Engineer: Which surface of the target, the arthropod metallo-beta-lactamase domain-containing protein 1, does this 76-residue minibinder cover?

Target: MSYQVQVLHEGYSRLIEDVFEANCTCTLITGPNNIIVDTMTPWDGNYILKKLEETGLTPDKINFVISTHGHSDHVGNNNLFLSARHIVGRCISYRNTYFDEPFSRGDEYVVDDDLRVLATPGHTLACVSVIVRTADGVVAIAGDLFEKYEDVYNEYVWLGAGSENPDLQRQSRARVIQLADYIIPGHGPRFKVTKEMKDTFKHIPNLPNTP

Starting binder: MKNPTYEEAVELAENTSLEEFKYLMLDSGLNSDILMEYLEKLIEEFKDDEEKAEFLKDFYREVRAYSAYWGGHSSQ

The predicted pose of the binder on its target:
């Protein structure tokens, strides 16, 4: 019907000896609006341009750039999209203008009936997630609210990745699980939200000490 | 426990399993710099307990790596 969601780069993260290696998931939404969510590192500009060209788009056709949060591997190529409105966490801007934002009032940023941005604090307090309705279901592009599928039932994975407020992150995670049919995490492949997950997360579950 | 003192962290390290200790410290909301300081002290305090010391060193290395990726950011 209106929006399609395509992962341009599948994120990853790993600890190798004493060095953390990571890059984020970069996601393209096409339809009534063209939107890129999380633009990887400064070294990935040519990669993103190539992937975008394969879809038939040029950077000036992107209406919104959304960074789920402001960590360095999520904002590296926002500068490619000079025609877009930028939403970096809770900060909404175009060029040097910074617009009033709804998140501080407990509201969502509504693009249209099929696409919205909502505050999902936890990993950072300013984290946001993109909720988009597609023909195949509702997709949540959640950034580091979920590192990867493995952290749904194993809190060590997302706690070990850092959380500015673990209790808020639990609340945000449960909310997104209820809203979505698919989740695109910050550092792993897209995954389906099962009925079992929705049942488990109807309330914030107690999962501590689960290996 | 939220924002434990060092003395509270020692008590946790003595009275819980190492895996539970790690979970509780990660869930505590402690600033990563403070958590690393606590772990350095705990490693020295428990240096004669090889298993505990090695676990704490691994935990310290994880926190340090993530702090470096995070940019040392604190939201205290």

Analyst: Binder helix 2 lies against a helical patch that includes target Y156, L159 and R170. Helix 4 runs across target strand residues L15, F20 and A22 toward loops bearing histidines and acidic side chains. All structures and binding changes here are computed predictions, not measurements.

Engineer: What does W70->Y do?

Analyst: Binder W70, in helix 4, rests against target H71, H123, G162 and E164. Predicted binding is unchanged. Tyrosine keeps both histidine contacts and hydrogen-bonds to the target's A161 backbone, perhaps offsetting the lost packing.

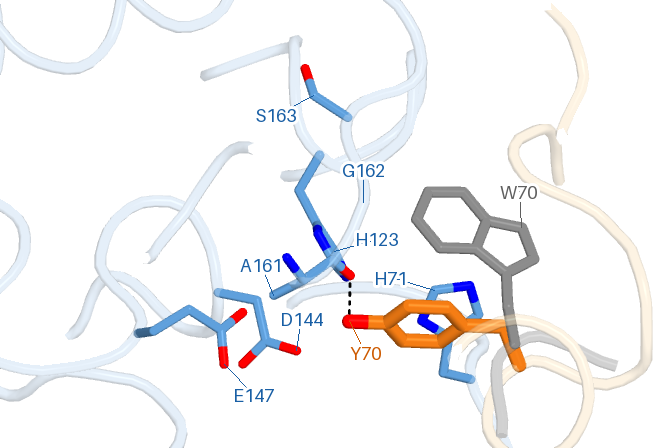
W70->Y, with the old side chain gray, the new one orange and target residues, including H71, H123 and A161, blue. Each close-up shows one of several predicted models, with close polar atoms joined by dashes; some don't hold up in repeat predictions, and the text doesn't count them.

Engineer: And A65->F/W70->N?

Analyst: Binder A65, also in helix 4, only grazes target L15, D18 and F20, while W70 meets the histidines. The pair is predicted to bind about as well, so the start remains the incumbent. Phenylalanine packs against target L15 and D18, and asparagine touches H71 and bonds to the A161 backbone. Gains and losses may cancel.

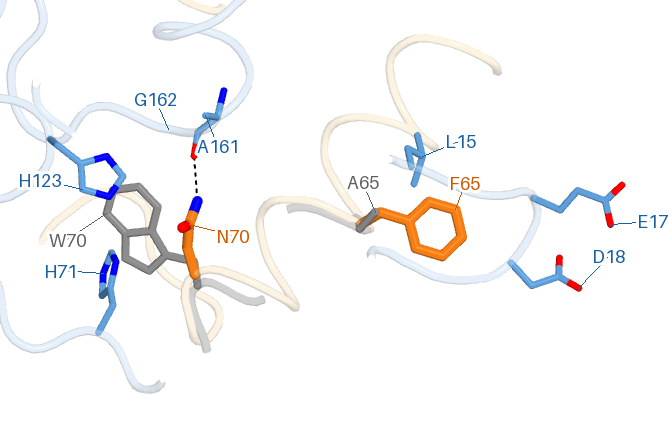
A65->F/W70->N beside target L15, D18, H71 and A161.

Engineer: What about E19->R/Y69->V?

Analyst: Binder E19, in helix 2, has a backbone hydrogen bond with target Y156. Y69, in helix 4, lies against target F20, A22 and D73 and hydrogen-bonds to D73 and H187. Predicted binding holds level. Arginine keeps the backbone bond and adds packing on Y156, which might compensate for valine reaching only F20.

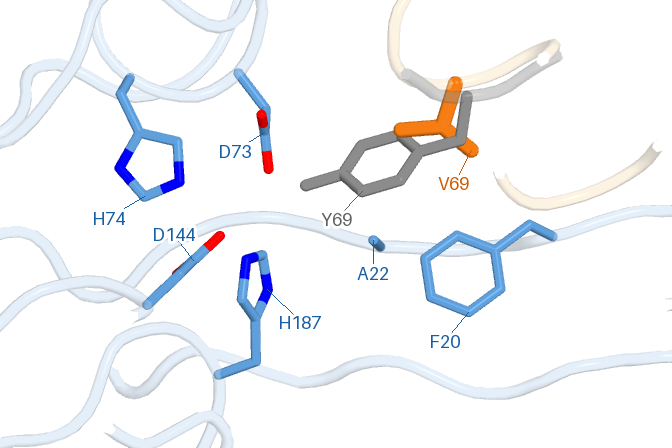
Y69->V among target F20, A22, D73 and H187.

Engineer: How does E20->Q fare?

Analyst: Binder E20, in helix 2, just brushes target N209. Predicted binding is unchanged. Glutamine finds no lasting partner, suggesting that this charge matters little.

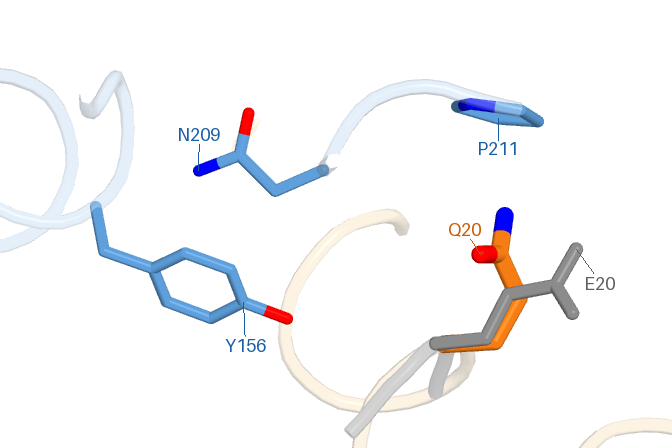
E20->Q near target Y156, N209 and P211.

Engineer: What happens with W70->R?

Analyst: This replaces the ring lying against target H71, H123, G162 and E164. The variant is predicted to bind better and becomes the incumbent. Arginine still touches H71 and forms salt bridges with target D144 and E147. Its long, positive side chain probably exploits an acidic pair that neutral tryptophan, tyrosine and asparagine cannot bridge.

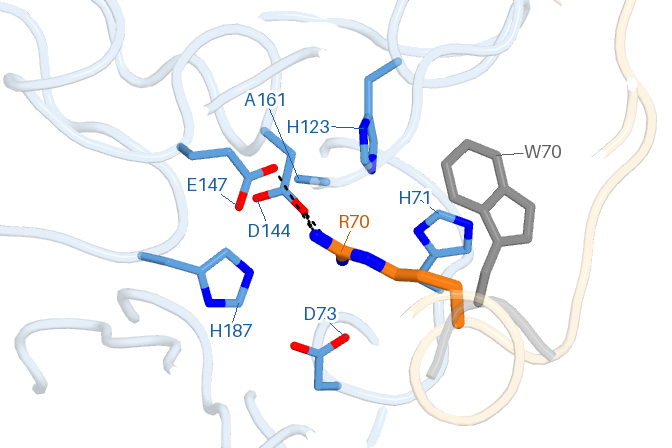
W70->R with target H71, D144 and E147.

Engineer: And the same residue next door, Y69->R?

Analyst: Binder Y69 covers target F20, A22 and D73 and bonds to D73 and H187. Predicted binding is reduced. Arginine retains only F20 and A22, so this site seems to suit a ring more than a flexible cation, despite the aspartate.

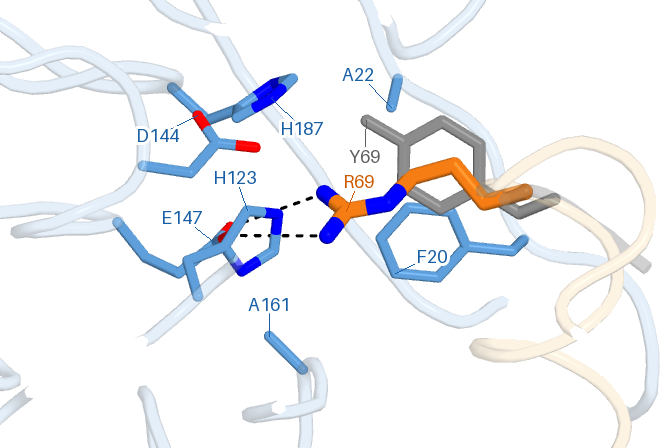
Y69->R near target F20, A22 and H187.

Engineer: What does Y66->F change?

Analyst: In the incumbent, Y66 of helix 4 leans on target A161. Predicted binding stays the same. Phenylalanine keeps that contact, so the hydroxyl looks dispensable.

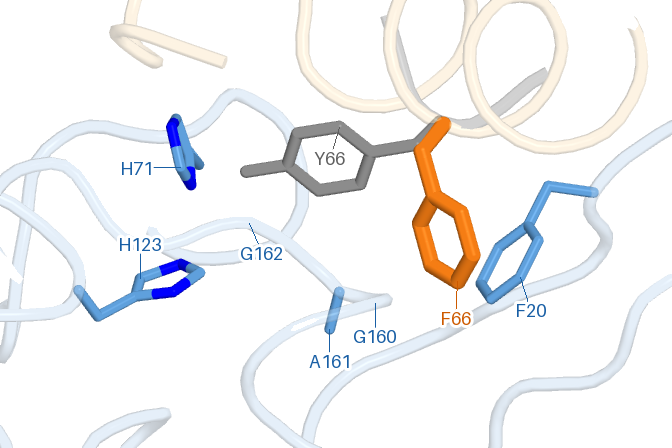
Y66->F beside target F20, A161 and G162.

Engineer: And Y69->F?

Analyst: Binder Y69 hydrogen-bonds to target D73 and H187 as well as packing. Predicted binding is again unchanged. Both bonds disappear, but the ring stays against target F20, A22 and D73, and binder R70 gains a hydrogen bond to target H71. Packing may matter more here than the hydroxyl.

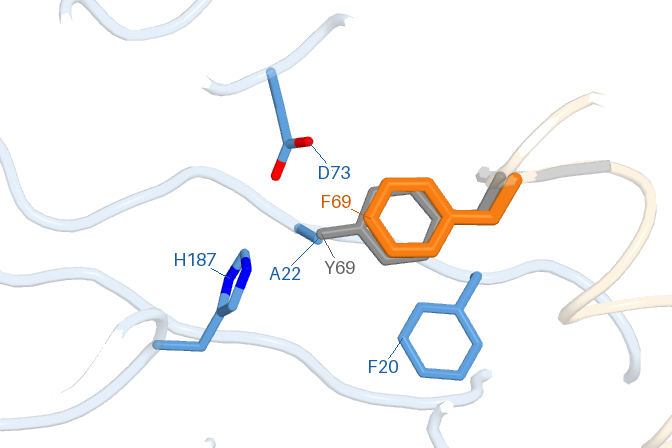
Y69->F with target F20, A22, D73 and H187.

Engineer: What comes of Y66->L?

Analyst: Binder Y66 packs only against target A161. Predicted binding is improved, and L66 joins R70 in the incumbent. Leucine touches target F20 as well as A161, and binder A65 settles onto target D18 and F20, though binder L26 eases off target L159. The smaller, branched side chain may let helix 4 sit closer to the strand.

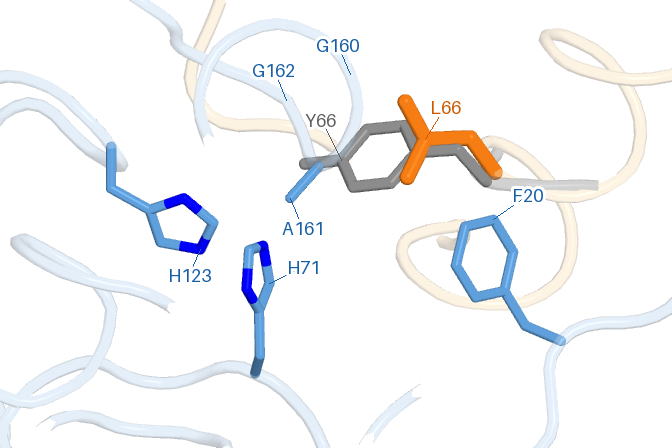
Y66->L near target F20, G160 and A161.

Engineer: How about Y23->K/E62->A?

Analyst: Binder Y23, in helix 2, hydrogen-bonds to target E155 and R170 and lies against Y156 and L159. E62, in helix 4, touches target L15. The variant is predicted to bind far worse. It cannot be placed reliably on the target, so its contacts are unknown. Losing the well-connected tyrosine is the likelier cause, but this step does not separate the substitutions.

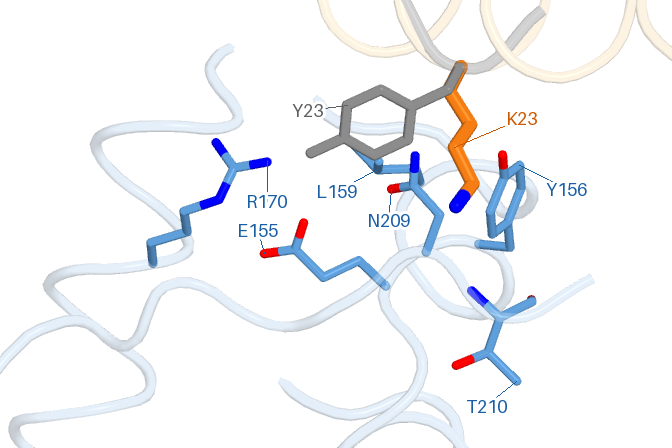
Y23->K, laid onto the earlier design's pose, beside target E155, Y156, L159 and R170.

Engineer: What does Y69->I do?

Analyst: Binder Y69 still spans target F20, A22, D73 and H187. Predicted binding is greatly reduced. Isoleucine reaches only F20, binder R70 loses both salt bridges, and binder A65 leaves target D18. The ring may help position R70, which could explain why valine is tolerated, alongside E19->R, in the earlier design bearing W70.

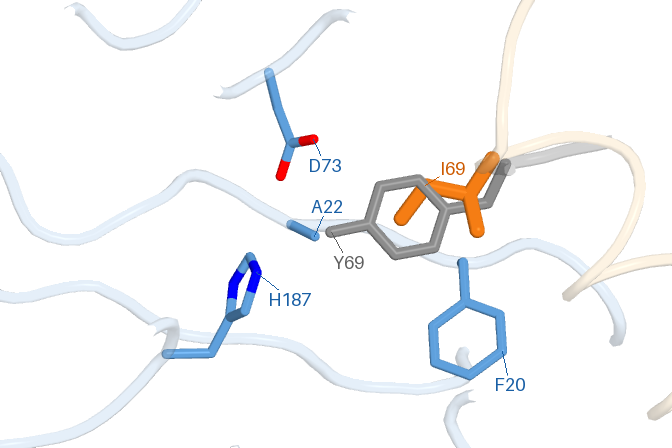
Y69->I among target F20, A22, D73 and H187.

Engineer: And E20->Q/L26->I?

Analyst: In helix 2, E20 has no stable partner, and L26 skims target L159, G160 and P166. The pair is predicted to bind worse. Glutamine stays unengaged while isoleucine packs against target Y156 and L159, so the contacts don't explain the drop. The earlier neutral result for E20->Q points tentatively to isoleucine, whose beta branch tends to suit helices less.

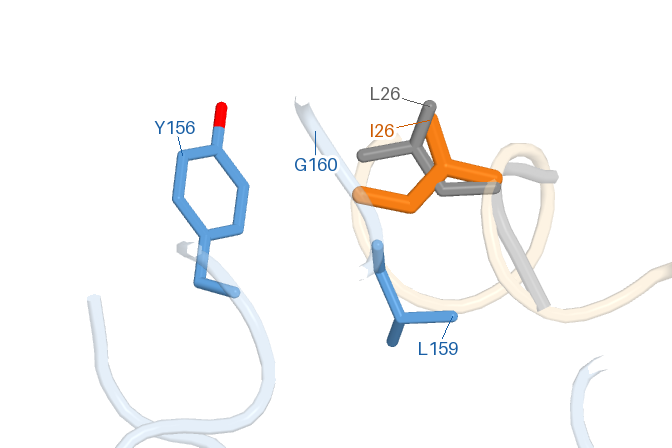
L26->I beside target Y156, L159 and G160.

Engineer: What about Y69->M/R70->I?

Analyst: Binder Y69 sits between target F20 and D73. Binder R70 bridges to target D144 and E147 and contacts H71, H123 and the A161 backbone. Predicted binding is reduced. Methionine keeps target F20 and A22, and isoleucine only H71. Losing the ring, the salt bridges or both could be responsible.

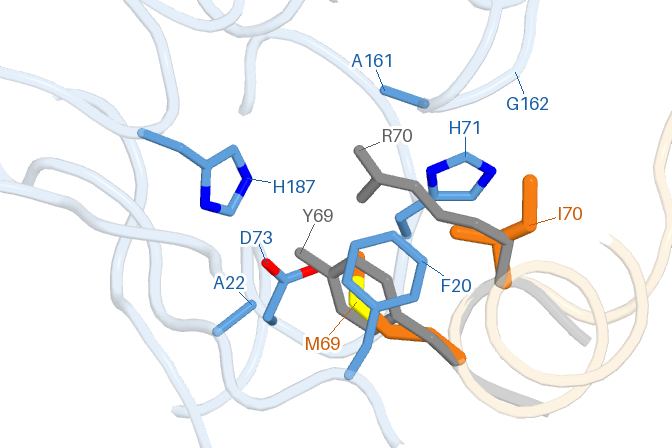
Y69->M/R70->I with target F20, A22, H71 and D73.

Engineer: How does E62->L/L66->R turn out?

Analyst: Binder E62 rests on target L15, and L66 on target F20 and A161. Predicted binding is unchanged, so the incumbent stays. The new leucine takes over F20, while arginine lies along target A161 and G162 and bonds to the L159 backbone. Possibly either position can supply the F20 contact.

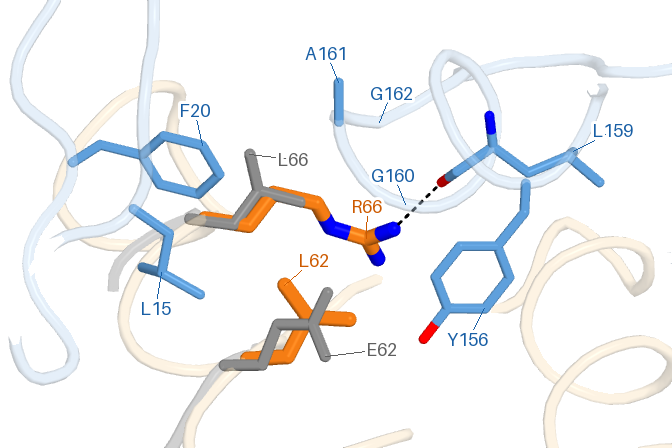
E62->L/L66->R near target L15, F20, L159 and A161.

Engineer: And K2->I/Q76->L, in the terminal loops?

Analyst: Binder K2 forms a salt bridge with target D167, though close to the positive R170. Binder Q76 has no regular contact. This variant is predicted to bind worse. Neither new side chain holds onto the target. The lost salt bridge is a plausible cause, although Q76->L may contribute.

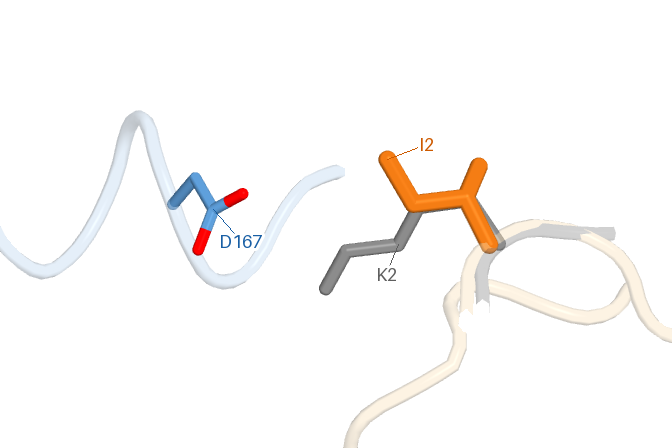
K2->I beside target D167.

Engineer: What does R61->Y do?

Analyst: Binder R61, in helix 4, packs against target D18 and pairs with its charge. Predicted binding is about the same. Tyrosine preserves the packing alone, so this salt bridge appears expendable.

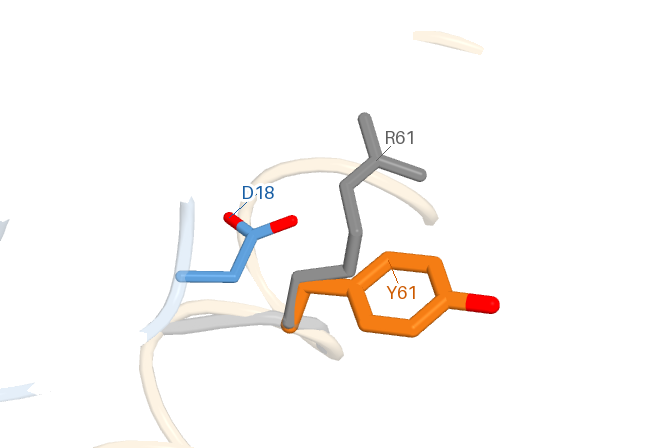
R61->Y beside target D18.

Engineer: And Q76->K?

Analyst: Binder Q76 still lacks a steady partner. Predicted binding is unchanged. Lysine only brushes target E164, probably too loosely to matter, and binder E19 loses its backbone bond with target Y156.

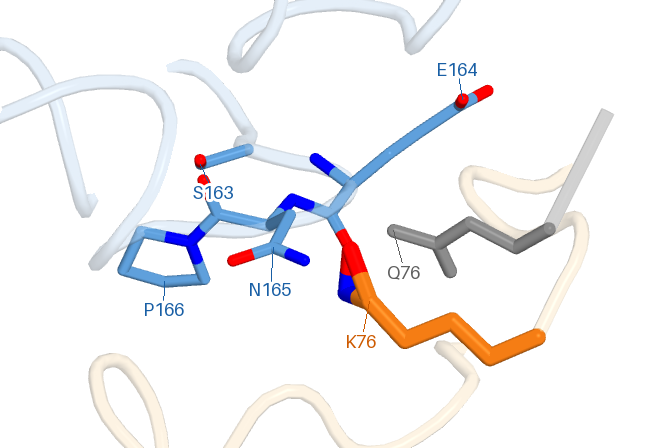
Q76->K near target S163, E164 and N165.

Engineer: What happens with K22->Y/Y69->W?

Analyst: K22, in helix 2, makes no lasting contact in the incumbent, while binder Y69 engages target F20, A22, D73 and H187. Predicted binding is improved, and both substitutions are kept. The new tyrosine packs against target Y156. Tryptophan covers target F20, A22, D73 and H187, extends to S13 and still hydrogen-bonds to D73. Binder L26 regains target L159, while binder E62 leaves target L15. Both rings plausibly bury more surface, but neither can be credited alone.

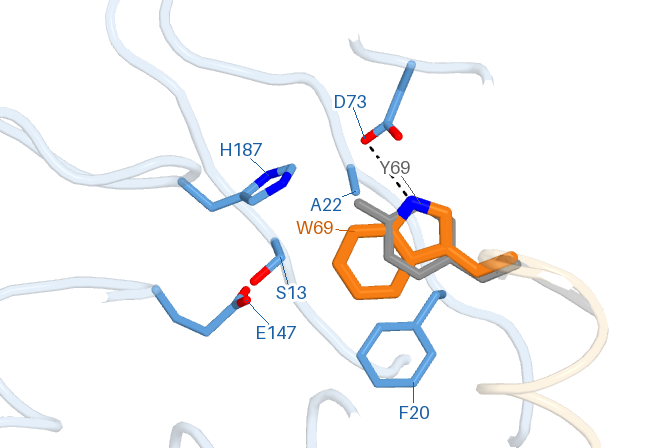
Y69->W among target S13, F20, A22, D73 and H187.

Engineer: Which design is best overall?

Analyst: The one carrying K22->Y/Y66->L/Y69->W/W70->R. It is predicted to bind far better than the start, with a confidently modelled interface.

Its sequence: MKNPTYEEAVELAENTSLEEFYYLMLDSGLNSDILMEYLEKLIEEFKDDEEKAEFLKDFYREVRALSAWRGGHSSQ

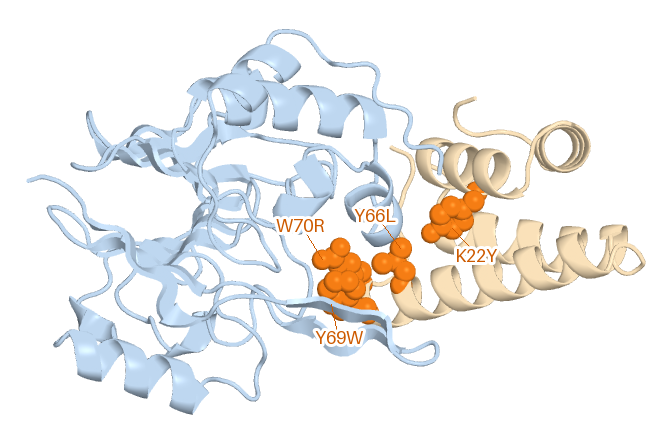
The whole final complex, with the target pale blue, the binder pale orange and the side chains of K22->Y/Y66->L/Y69->W/W70->R as orange spheres.

Engineer: So what does this target want from a binder?

Analyst: On helix 4, the predictions favor arginine at 70 to reach target D144 and E147, an aromatic ring at 69 over target F20, A22 and D73, and leucine at 66 against target F20 and A161. Arginine at 66 is tolerated together with leucine at 62. Binder 61 can give up its charge.

The evidence elsewhere rests on paired substitutions. It favors tyrosines at binder 22 and 23 against target Y156, with Y23 also bonding to target E155 and R170, leucine at binder 26 by target L159, and lysine at binder 2 opposite target D167.

The predictions argue against non-aromatic residues at 69 once R70 is present, especially isoleucine, and against giving up binder Y23 and E62 together.